# Editing a minibinder against an Actinosynnema polyketide cyclase

The target is a polyketide cyclase from Actinosynnema.

Target sequence: MNDWPRLTQDEQRELLAVIAVTLLESAPSDWQRIVLEHRQLGGHIEISVGLISEDGALRAWTPPQRVWHRFQDLRAGAREPDRGTWFTARYTLERPDRFDVHYEWTAEPEFREPPTARDYREDREEFPRGPEHTPAWFRDRLREAVGDPGHKACL

Starting binder: MIKKFRLVVEGNNFRVILEETGDKKWTATTESLDGDDVEPLKVEVRQQRPDLLFLLVTQGDQTQNLIYEKNQ

In silico complex, binder last:
């Protein structure tokens, strides 16, 4: 067995359902709609959350940490040879229990903080992409990372 | 464009007004609805898409990234 277990479509669907159940069990009782966005590149992860209550208010709320872990599992499991994996997932849950997910494999994630050079190198090493599946922005960021190796204090 | 909504943070209610003041530029005004002794809230629009605004919400030392859907 290799170090990177891939998930079948059924296994991915099961993880998406586990996320839904977790949200249903943990959300404030007046929730109407939840939007989660998971953005990841290497070890750099940013999550944004929208929760709309039944009366239309936006509610600041944080899902249980294991939701975040499930998105990481989905990301690693969705990898394809020479195509990498997705960078952004948007998950929506609507009362009573309808969920959808959309994945972005190509567009540069809109990170609040820029990933480090190490994040780019680790993501490429973990999820290799052939040239035709490497977005221009990813290639440009990698080139910048190689030109600036990170440990500037070395003699 | 102007968006007005109620935002609940830590059980406290705030009125938020977001006003688009230029191309991709927004200002935010917040007001506590629960009285003067509620810790002030700062809201910034950090990113936007056609259907979403991404808000950075700060109260004291706590910061949270929220999604606001424009069509609500």
């Amino acid at each position: 067995m290799n170090d990177w277990p891939r998930l079948t479509q059924d296994e991915q669907r099961e993880l998406l359902a586990v996320i839904a159940v977790t949200l249903l069990e943990s959300a404030p009782s007046d929730w109407q709609r939840i939007v989660l966005e998971h953005r990841q590149l290497g070890g750099h992860i940013e999550i944004s959350v929208g929760l709309i209550s039944e009366d239309g208010a936006l509610r600041a709320w944080t899902p249980p940490q294991r939701v975040w872990h499930r998105f990481q599992d989905l990301r690693a499991g969705a990898r394809e040879p020479d195509r990498g994996t997705w960078f952004t997932a948007r998950y929506t849950l609507e009362r009573p229990d309808r969920f959808d997910v959309h994945y972005e494999w190509t567009a540069e994630p809109e990170f609040r903080e820029p990933p480090t050079a190490r994040d780019y190198r680790e993501d490429r090493e973990e999820f290799p992409r052939g040239p035709e599946h490497t977005p221009a922005w990813f290639r440009d960021r990698l080139r910048e990372a190689v030109g600036d190796p990170g440990h500037k204090a070395c003699l | 464009m102007i968006k007005k909504f109620r935002l609940v943070v830590e059980g406290n209610n705030f009125r938020v007004i977001l006003e688009e003041t230029g191309d991709k530029k927004w200002t935010a005004t917040t007001e506590s609805l629960d009285g003067d002794d509620v810790e002030p809230l700062k809201v910034e629009v950090r990113q936007q898409r056609p259907d979403l605004l991404f808000l950075l919400v700060t109260q004291g030392d706590q910061t949270q990234n929220l999604i606001y859907e424009k069509n609500q």

All structures and effects on binding come from a prediction model, so they are plausible estimates rather than measurements.

## V8I

The starting binder is the first incumbent, the best design so far. Its V8, on strand 1, packs against target R59 and forms backbone hydrogen bonds with L58 and A60. With isoleucine here, predicted affinity is lower. I8 touches A57 and keeps the L58 bond but loses the one to A60, while binder F5 and R6 give up contacts. The strand appears to slip along the target.

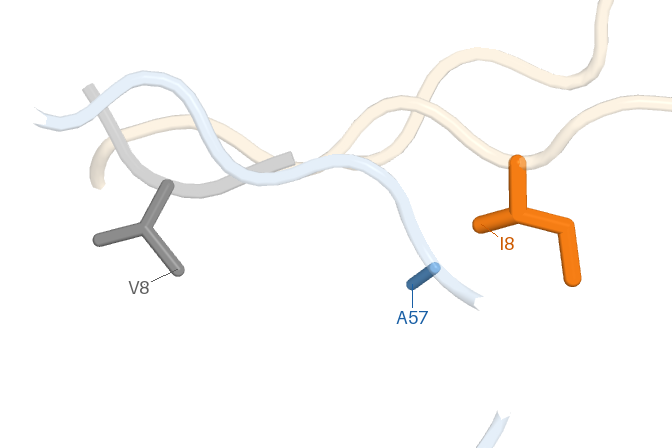
V8I near target A57, with the old binder overlaid on the new pose; in close-ups, old side chains are gray, new ones orange and target residues blue. Throughout, dashed lines are the polar contacts of just the one model drawn; the description keeps to bonds found in a majority of the models.

## L66F

Binder L66, on strand 6, rests against target L58 and A60. Phenylalanine makes the modelled interface deteriorate sharply. The ring reaches the same partners, but binder N65 loses its packing on target S48 and its backbone bond to V49. The site may be too snug for a rigid ring.

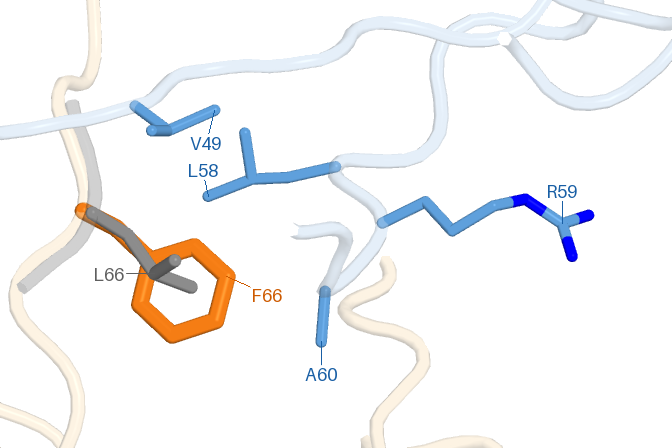
L66F beside target V49, L58, R59 and A60.

## N65H, I67T and Q72I

Binder N65 and I67 both touch target S48 and pair with the V49 backbone. I67 also packs on V35 and V49, and the terminal Q72 on I52. The predicted effect is strongly negative. H65 turns to target R112, T67 keeps only its backbone bond, and I72 finds no steady partner. Lost hydrophobic packing at 67 is a plausible contributor.

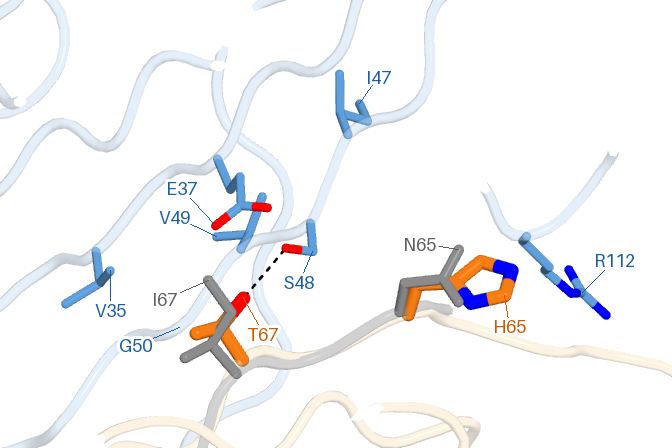
I67T and N65H among target V35, S48, V49 and R112.

## R46P, Q47H and Q64E

On binder strand 4, R46 lies near target R112, while Q47 packs on E110 and bonds to its backbone. On strand 6, Q64 touches A60 and hydrogen-bonds to W61 and T62. Predicted affinity is far lower, and the model cannot place the binder reliably. Proline, lacking a backbone NH, may disrupt strand 4, but no edit is isolated.

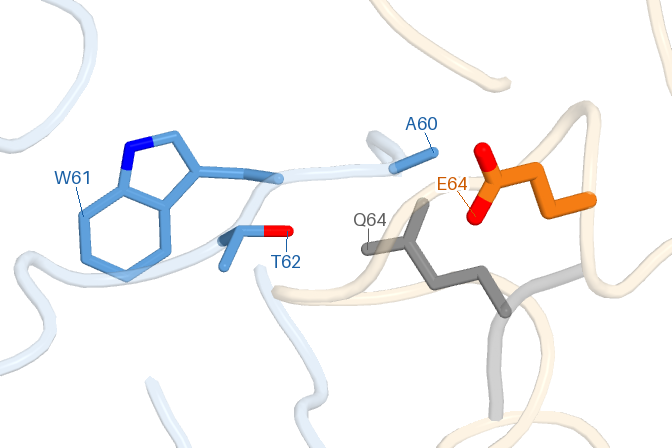
Q64E overlaid on the earlier pose, near target A60, W61 and T62.

## V8D, Q47K and L52W

Binder V8 contacts target R59, Q47 contacts E110, and L52, on strand 5, contacts R90. With these edits the modelled interface deteriorates greatly. D8 gains a salt bridge to R59 and W52 reaches V35, but K47 scarcely meets E110 and binder D51 loses its bridge to R90. A new charge pair evidently guarantees no overall gain.

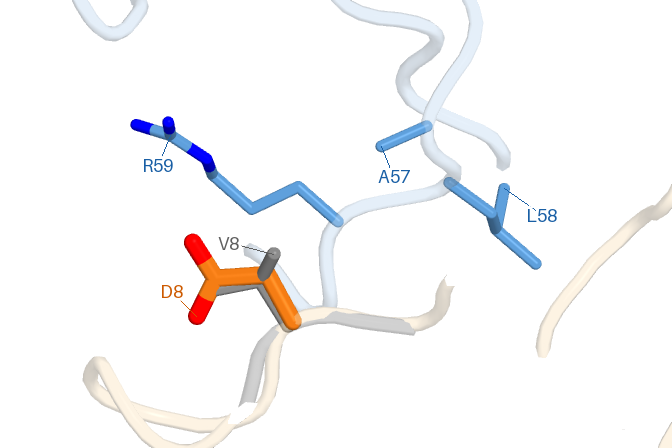
V8D beside target A57, L58 and R59.

## R49Y, D51N and Y68F

Binder R49 bridges to target E37 and E110 but sits near the positive R39 and R90. D51, in a loop, bridges to R90, and Y68 grazes L58. Predicted affinity is essentially unchanged, so the incumbent stays. The salt bridges from 49 and 51 vanish, and F68 packs on I52. Relief of repulsion at 49 may offset the lost attraction.

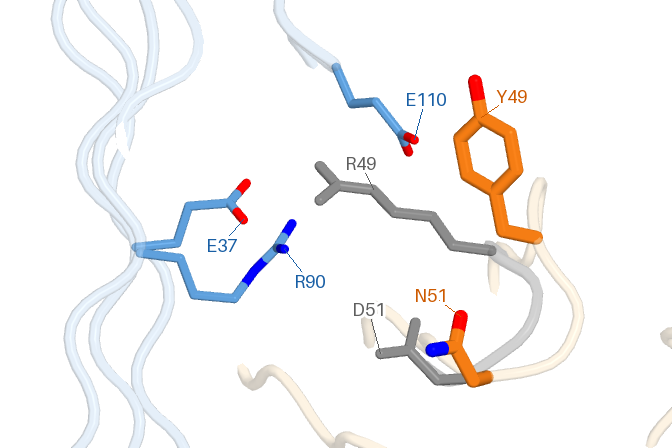
R49Y and D51N near target E37, R90 and E110.

## L7Y, L52Y and Q64M

Binder L7 packs on target L58 and L52 on R90, while Q64 bonds to W61 and T62. Here the predicted effect is negative. Y7 extends to A60 as binder L66 loses that contact, suggesting competition for space. Y52 still touches R90, though the bridge from binder D51 disappears, and M64 retains only packing on A60.

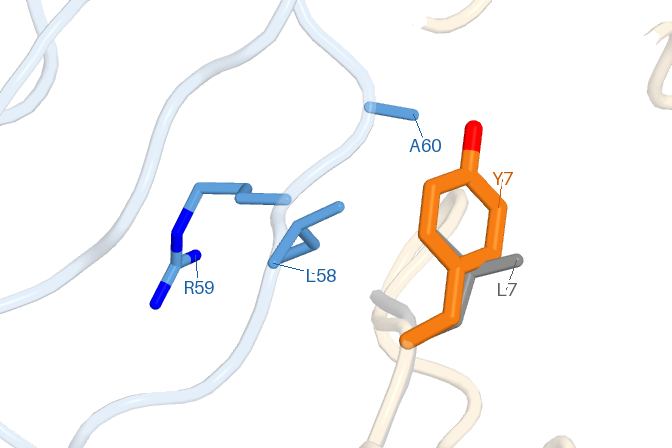
L7Y beside target L58, R59 and A60.

## V8Y, F54W and I67K

Binder V8 meets target R59, F54 on strand 5 covers E37 and S48, and I67 packs on V35, S48 and V49. This design has much lower predicted affinity. Y8 adds a hydrogen bond to D55 and W54 keeps the same partners, but K67 loses packing on S48 and V49. The binder's R49 and D51 also lose bridges to E37 and R90. Lysine's charge probably suits this largely nonpolar patch poorly.

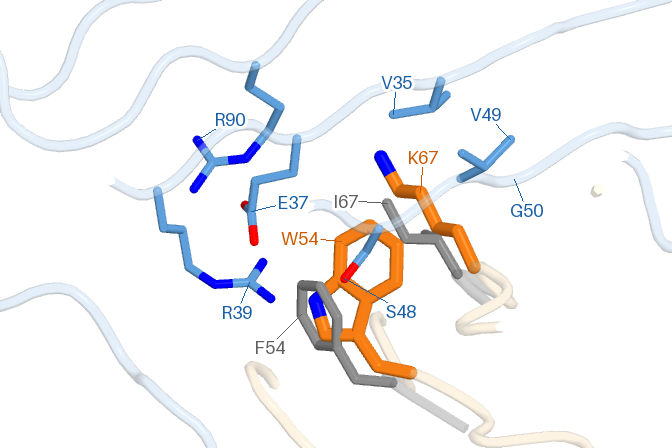
I67K and F54W among target V35, E37, S48 and V49.

## L66Q

Glutamine replaces the binder leucine that packs on target L58 and A60. The modelled interface deteriorates. Q66 keeps L58 and bonds to the V49 backbone, but A60 packing is lost, as is binder N65's bond to V49. Taken with L66F, this suggests that leucine's shape and nonpolar character both matter.

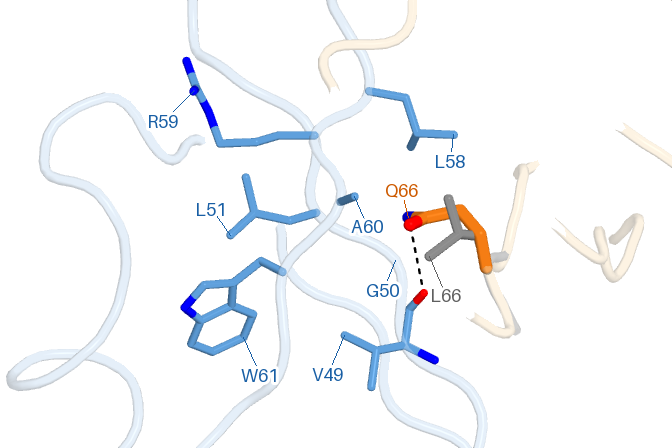
L66Q near target V49, L58 and A60.

## V8L, V9I and R46E

Binder V8 and V9 pack on target R59 and A60 respectively, and R46 faces the like charge of R112. The predicted effect is neutral, and the edits are dropped. L8 preserves the backbone pairing, I9 stays on A60, and E46 bridges to R112. Binder N65 loses S48 and V49, which may cancel any gain.

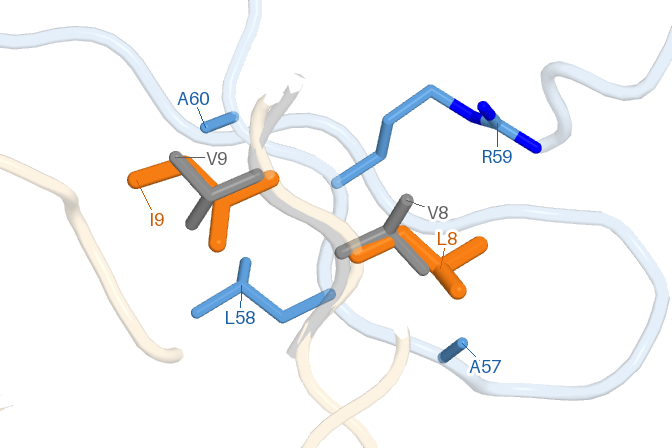
V8L and V9I along target A57, L58, R59 and A60.

## R6M, L7I and E69D

Binder R6 bridges to target D55, packs on A57 and pairs with the L58 backbone. L7 touches L58, and E69, on strand 6, bridges to R33. Predicted affinity falls steeply, and no dependable binding arrangement emerges. Removing one bridging charge and shortening the side chain that carries another could be responsible, but the edits cannot be separated.

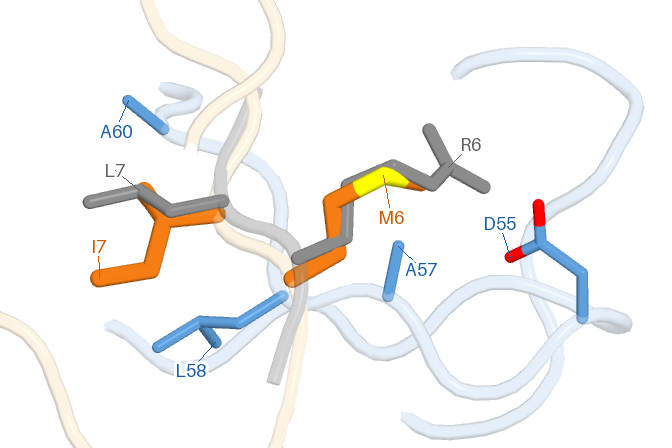
R6M and L7I near target D55, A57, L58 and A60.

## Q47M, R49L and Q72A

Binder Q47 contacts target E110, R49 bridges to E37 and E110, and Q72 touches I52. The modelled interface holds level, leaving the incumbent in place. M47 still packs on E110, L49 has no lasting contact, and A72 brushes R33. Arginine at 49 again seems to offer little net benefit.

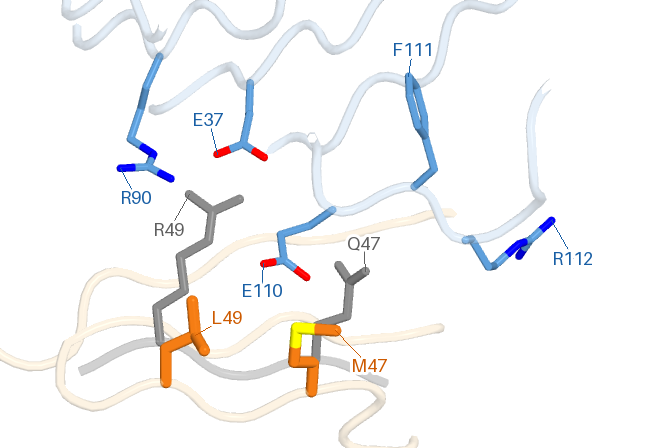
R49L and Q47M near target E37, R90 and E110.

## F5I

Binder F5, on strand 1, lies against target L58. Isoleucine gives a lower predicted affinity. It still touches L58, while contacts reshuffle elsewhere, with binder R49 and D51 losing bridges to E37 and R90. The ring may help seat the binder, though the local contacts do not explain the result.

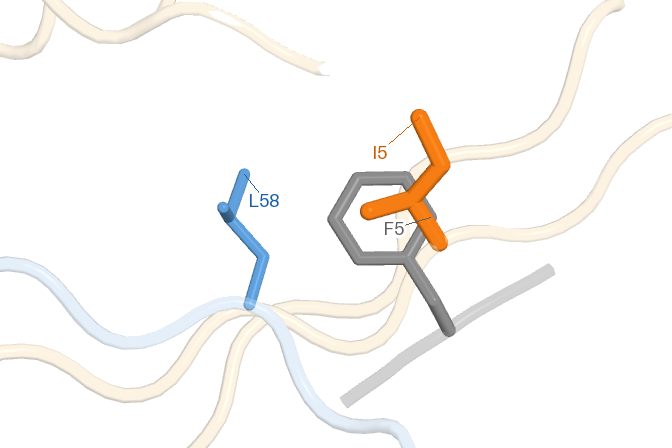
F5I beside target L58.

## I17T, Q47R and Q64W

Binder I17, on strand 2, has no steady target contact. Q47 meets E110, and Q64 meets A60, W61 and T62. The modelled interface improves, and this design becomes the incumbent with all three edits. R47 keeps the E110 contacts and adds salt bridges to E37 and E110, despite nearing R39. W64 only packs on A60, and T17 stays clear of the target. Arginine's reach to both acids is an attractive explanation, but no edit is tested alone.

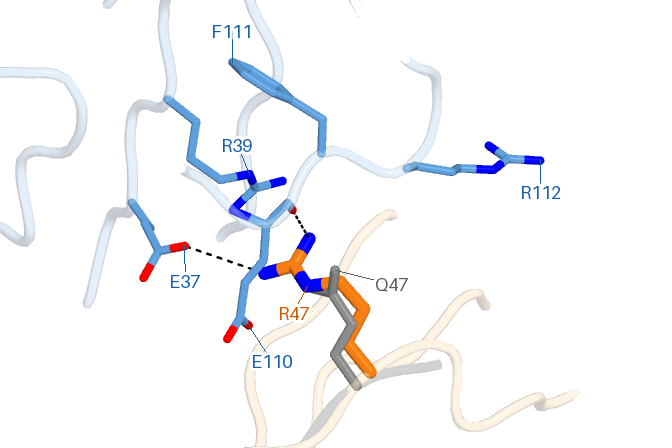
Q47R among target E37, R39, E110 and R112.

## Q48H, D51E and Y68F

In the new incumbent, binder Q48 grazes target E110, D51 bridges to R90, and Y68 has no steady partner. Predicted affinity hardly moves, so the edits are not kept. Each new residue behaves like its predecessor, as might be expected of peripheral or conservative changes, although binder R47 loses its bridge to E37.

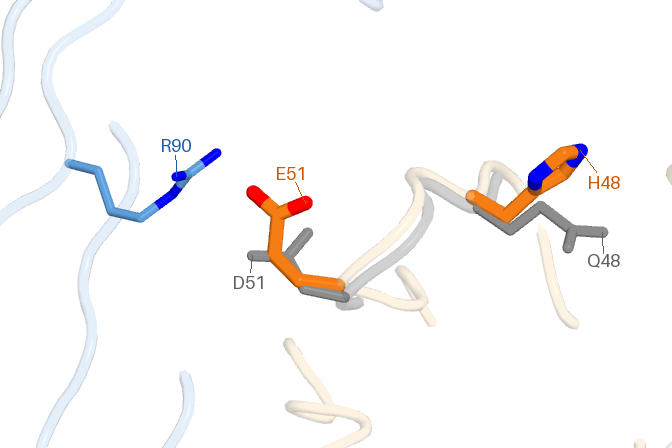
D51E and Q48H with target R90.

## N65K

Binder N65 touches target S48 and pairs with the V49 backbone. Lysine has no appreciable predicted effect, and the incumbent stands. The binder shifts position, altering its strand 1 contacts, and K65 loses S48 but keeps the backbone bond. That bond needs no particular side chain, which may explain the tolerance.

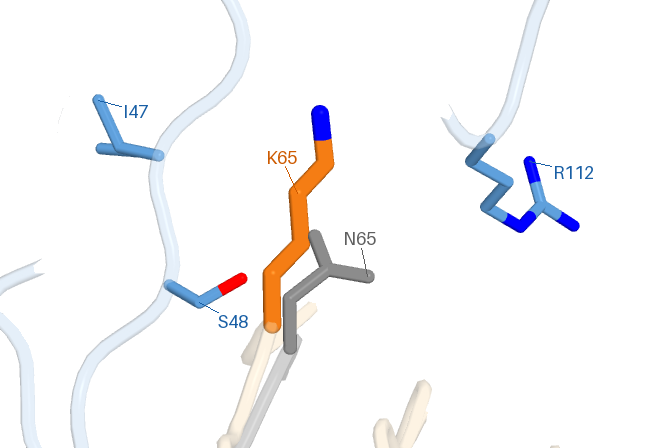
N65K near target I47, S48 and R112.

## R49E

Binder R49 now bridges to target E37 while lying close to the positive R90. With the charge reversed, predicted affinity is higher, and this design takes over as the incumbent. E49 bridges to R90 and accepts a like-charge approach to E37. Binder R47 keeps its E37 bridge but loses the one to E110. Since R47 already serves E37, an acid at 49 probably complements this mixed-charge surface better than another arginine.

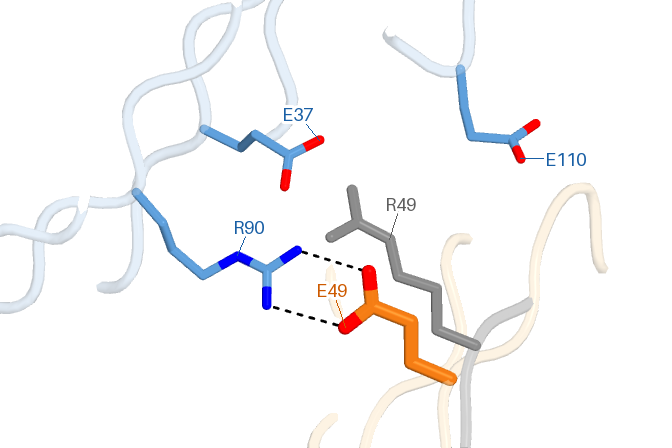
R49E among target E37, R90 and E110.

## V8W, R47K and E69W

Binder V8 packs on target R59, R47 bridges to E37, and E69 bridges to R33. Together the edits have a negative predicted effect. W8 and K47 preserve their main contacts, while binder V9 loses A60. W69 spreads over R33, V35, G50, I52 and L58, but this broader packing may not repay the lost salt bridge.

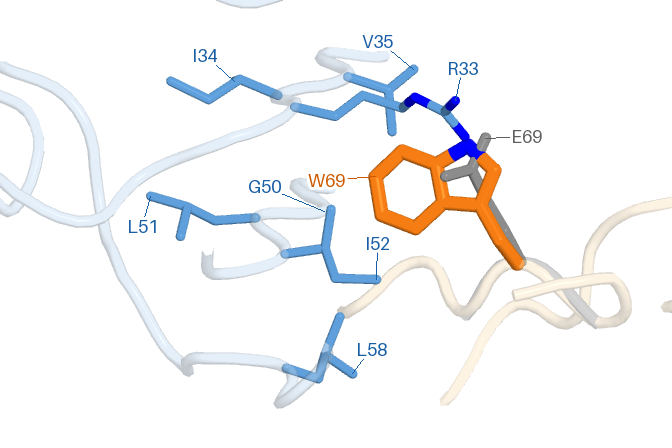
E69W among target R33, V35, G50, I52 and L58.

## E69R

This edit reverses the charge of binder E69, which packs against and bridges to target R33. The modelled interface deteriorates severely. The binder moves, and R69 leaves R33, making only glancing contact with V49 and G50. Replacing attraction with repulsion is the likely cause.

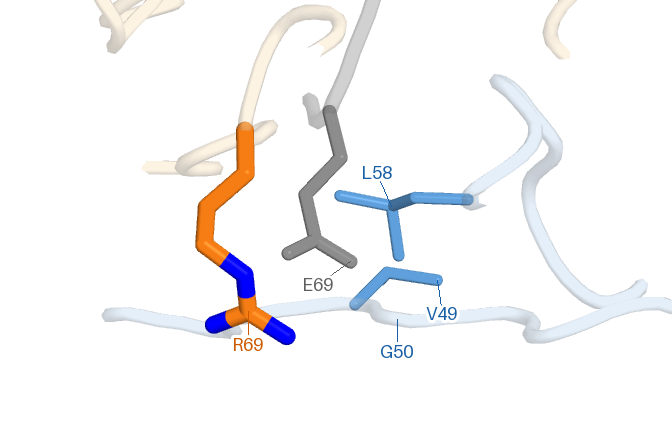
E69R near target V49, G50 and L58, with the old binder overlaid on the new pose.

## What the target wants

The best design carries I17T, Q47R, R49E and Q64W. Its predicted affinity is far higher than that of the start, and its interface is modelled with confidence.

Final binder: MIKKFRLVVEGNNFRVTLEETGDKKWTATTESLDGDDVEPLKVEVRRQEPDLLFLLVTQGDQTWNLIYEKNQ

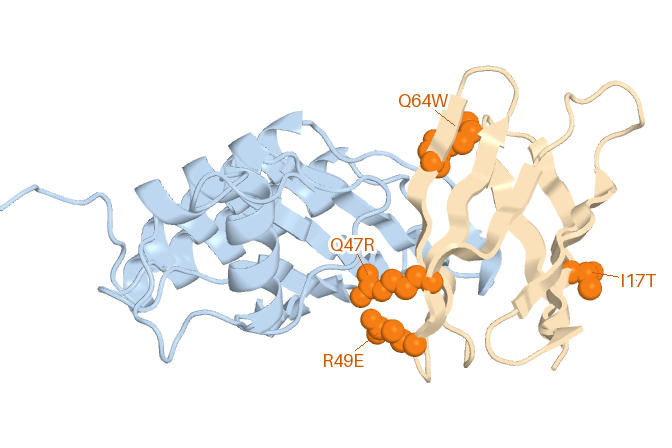
The final complex, with the target pale blue, the binder pale orange and side chains that differ from the start as orange spheres.

The predictions favor a binder that pairs its backbone with the target's strands: binder R6 and V8 with target L58 and A60, and binder N65 and I67 with target V49. Nonpolar side chains support this pairing. F5 and L66 each outperform the single replacements tried against target L58. Valine is preferred to isoleucine at 8, and designs replacing I67 with a polar or charged residue fare badly, though always alongside other edits.

The favored charges are an acid at binder 69 for target R33, an acid at 49 for R90, and arginine at 47 for E37. Support is most direct for 69 and 49, where single edits isolate the effect. Arginine at 47 arrives with T17 and W64, so its own share is uncertain. Binder positions 48, 51, 65 and 68 appear to tolerate some variation.

The predictions argue against a positive charge facing target R33, phenylalanine or glutamine at binder 66, and isoleucine at 5 or 8. Extra contacts alone are a poor guide, since several designs gain a salt bridge or broader packing and still lose predicted affinity.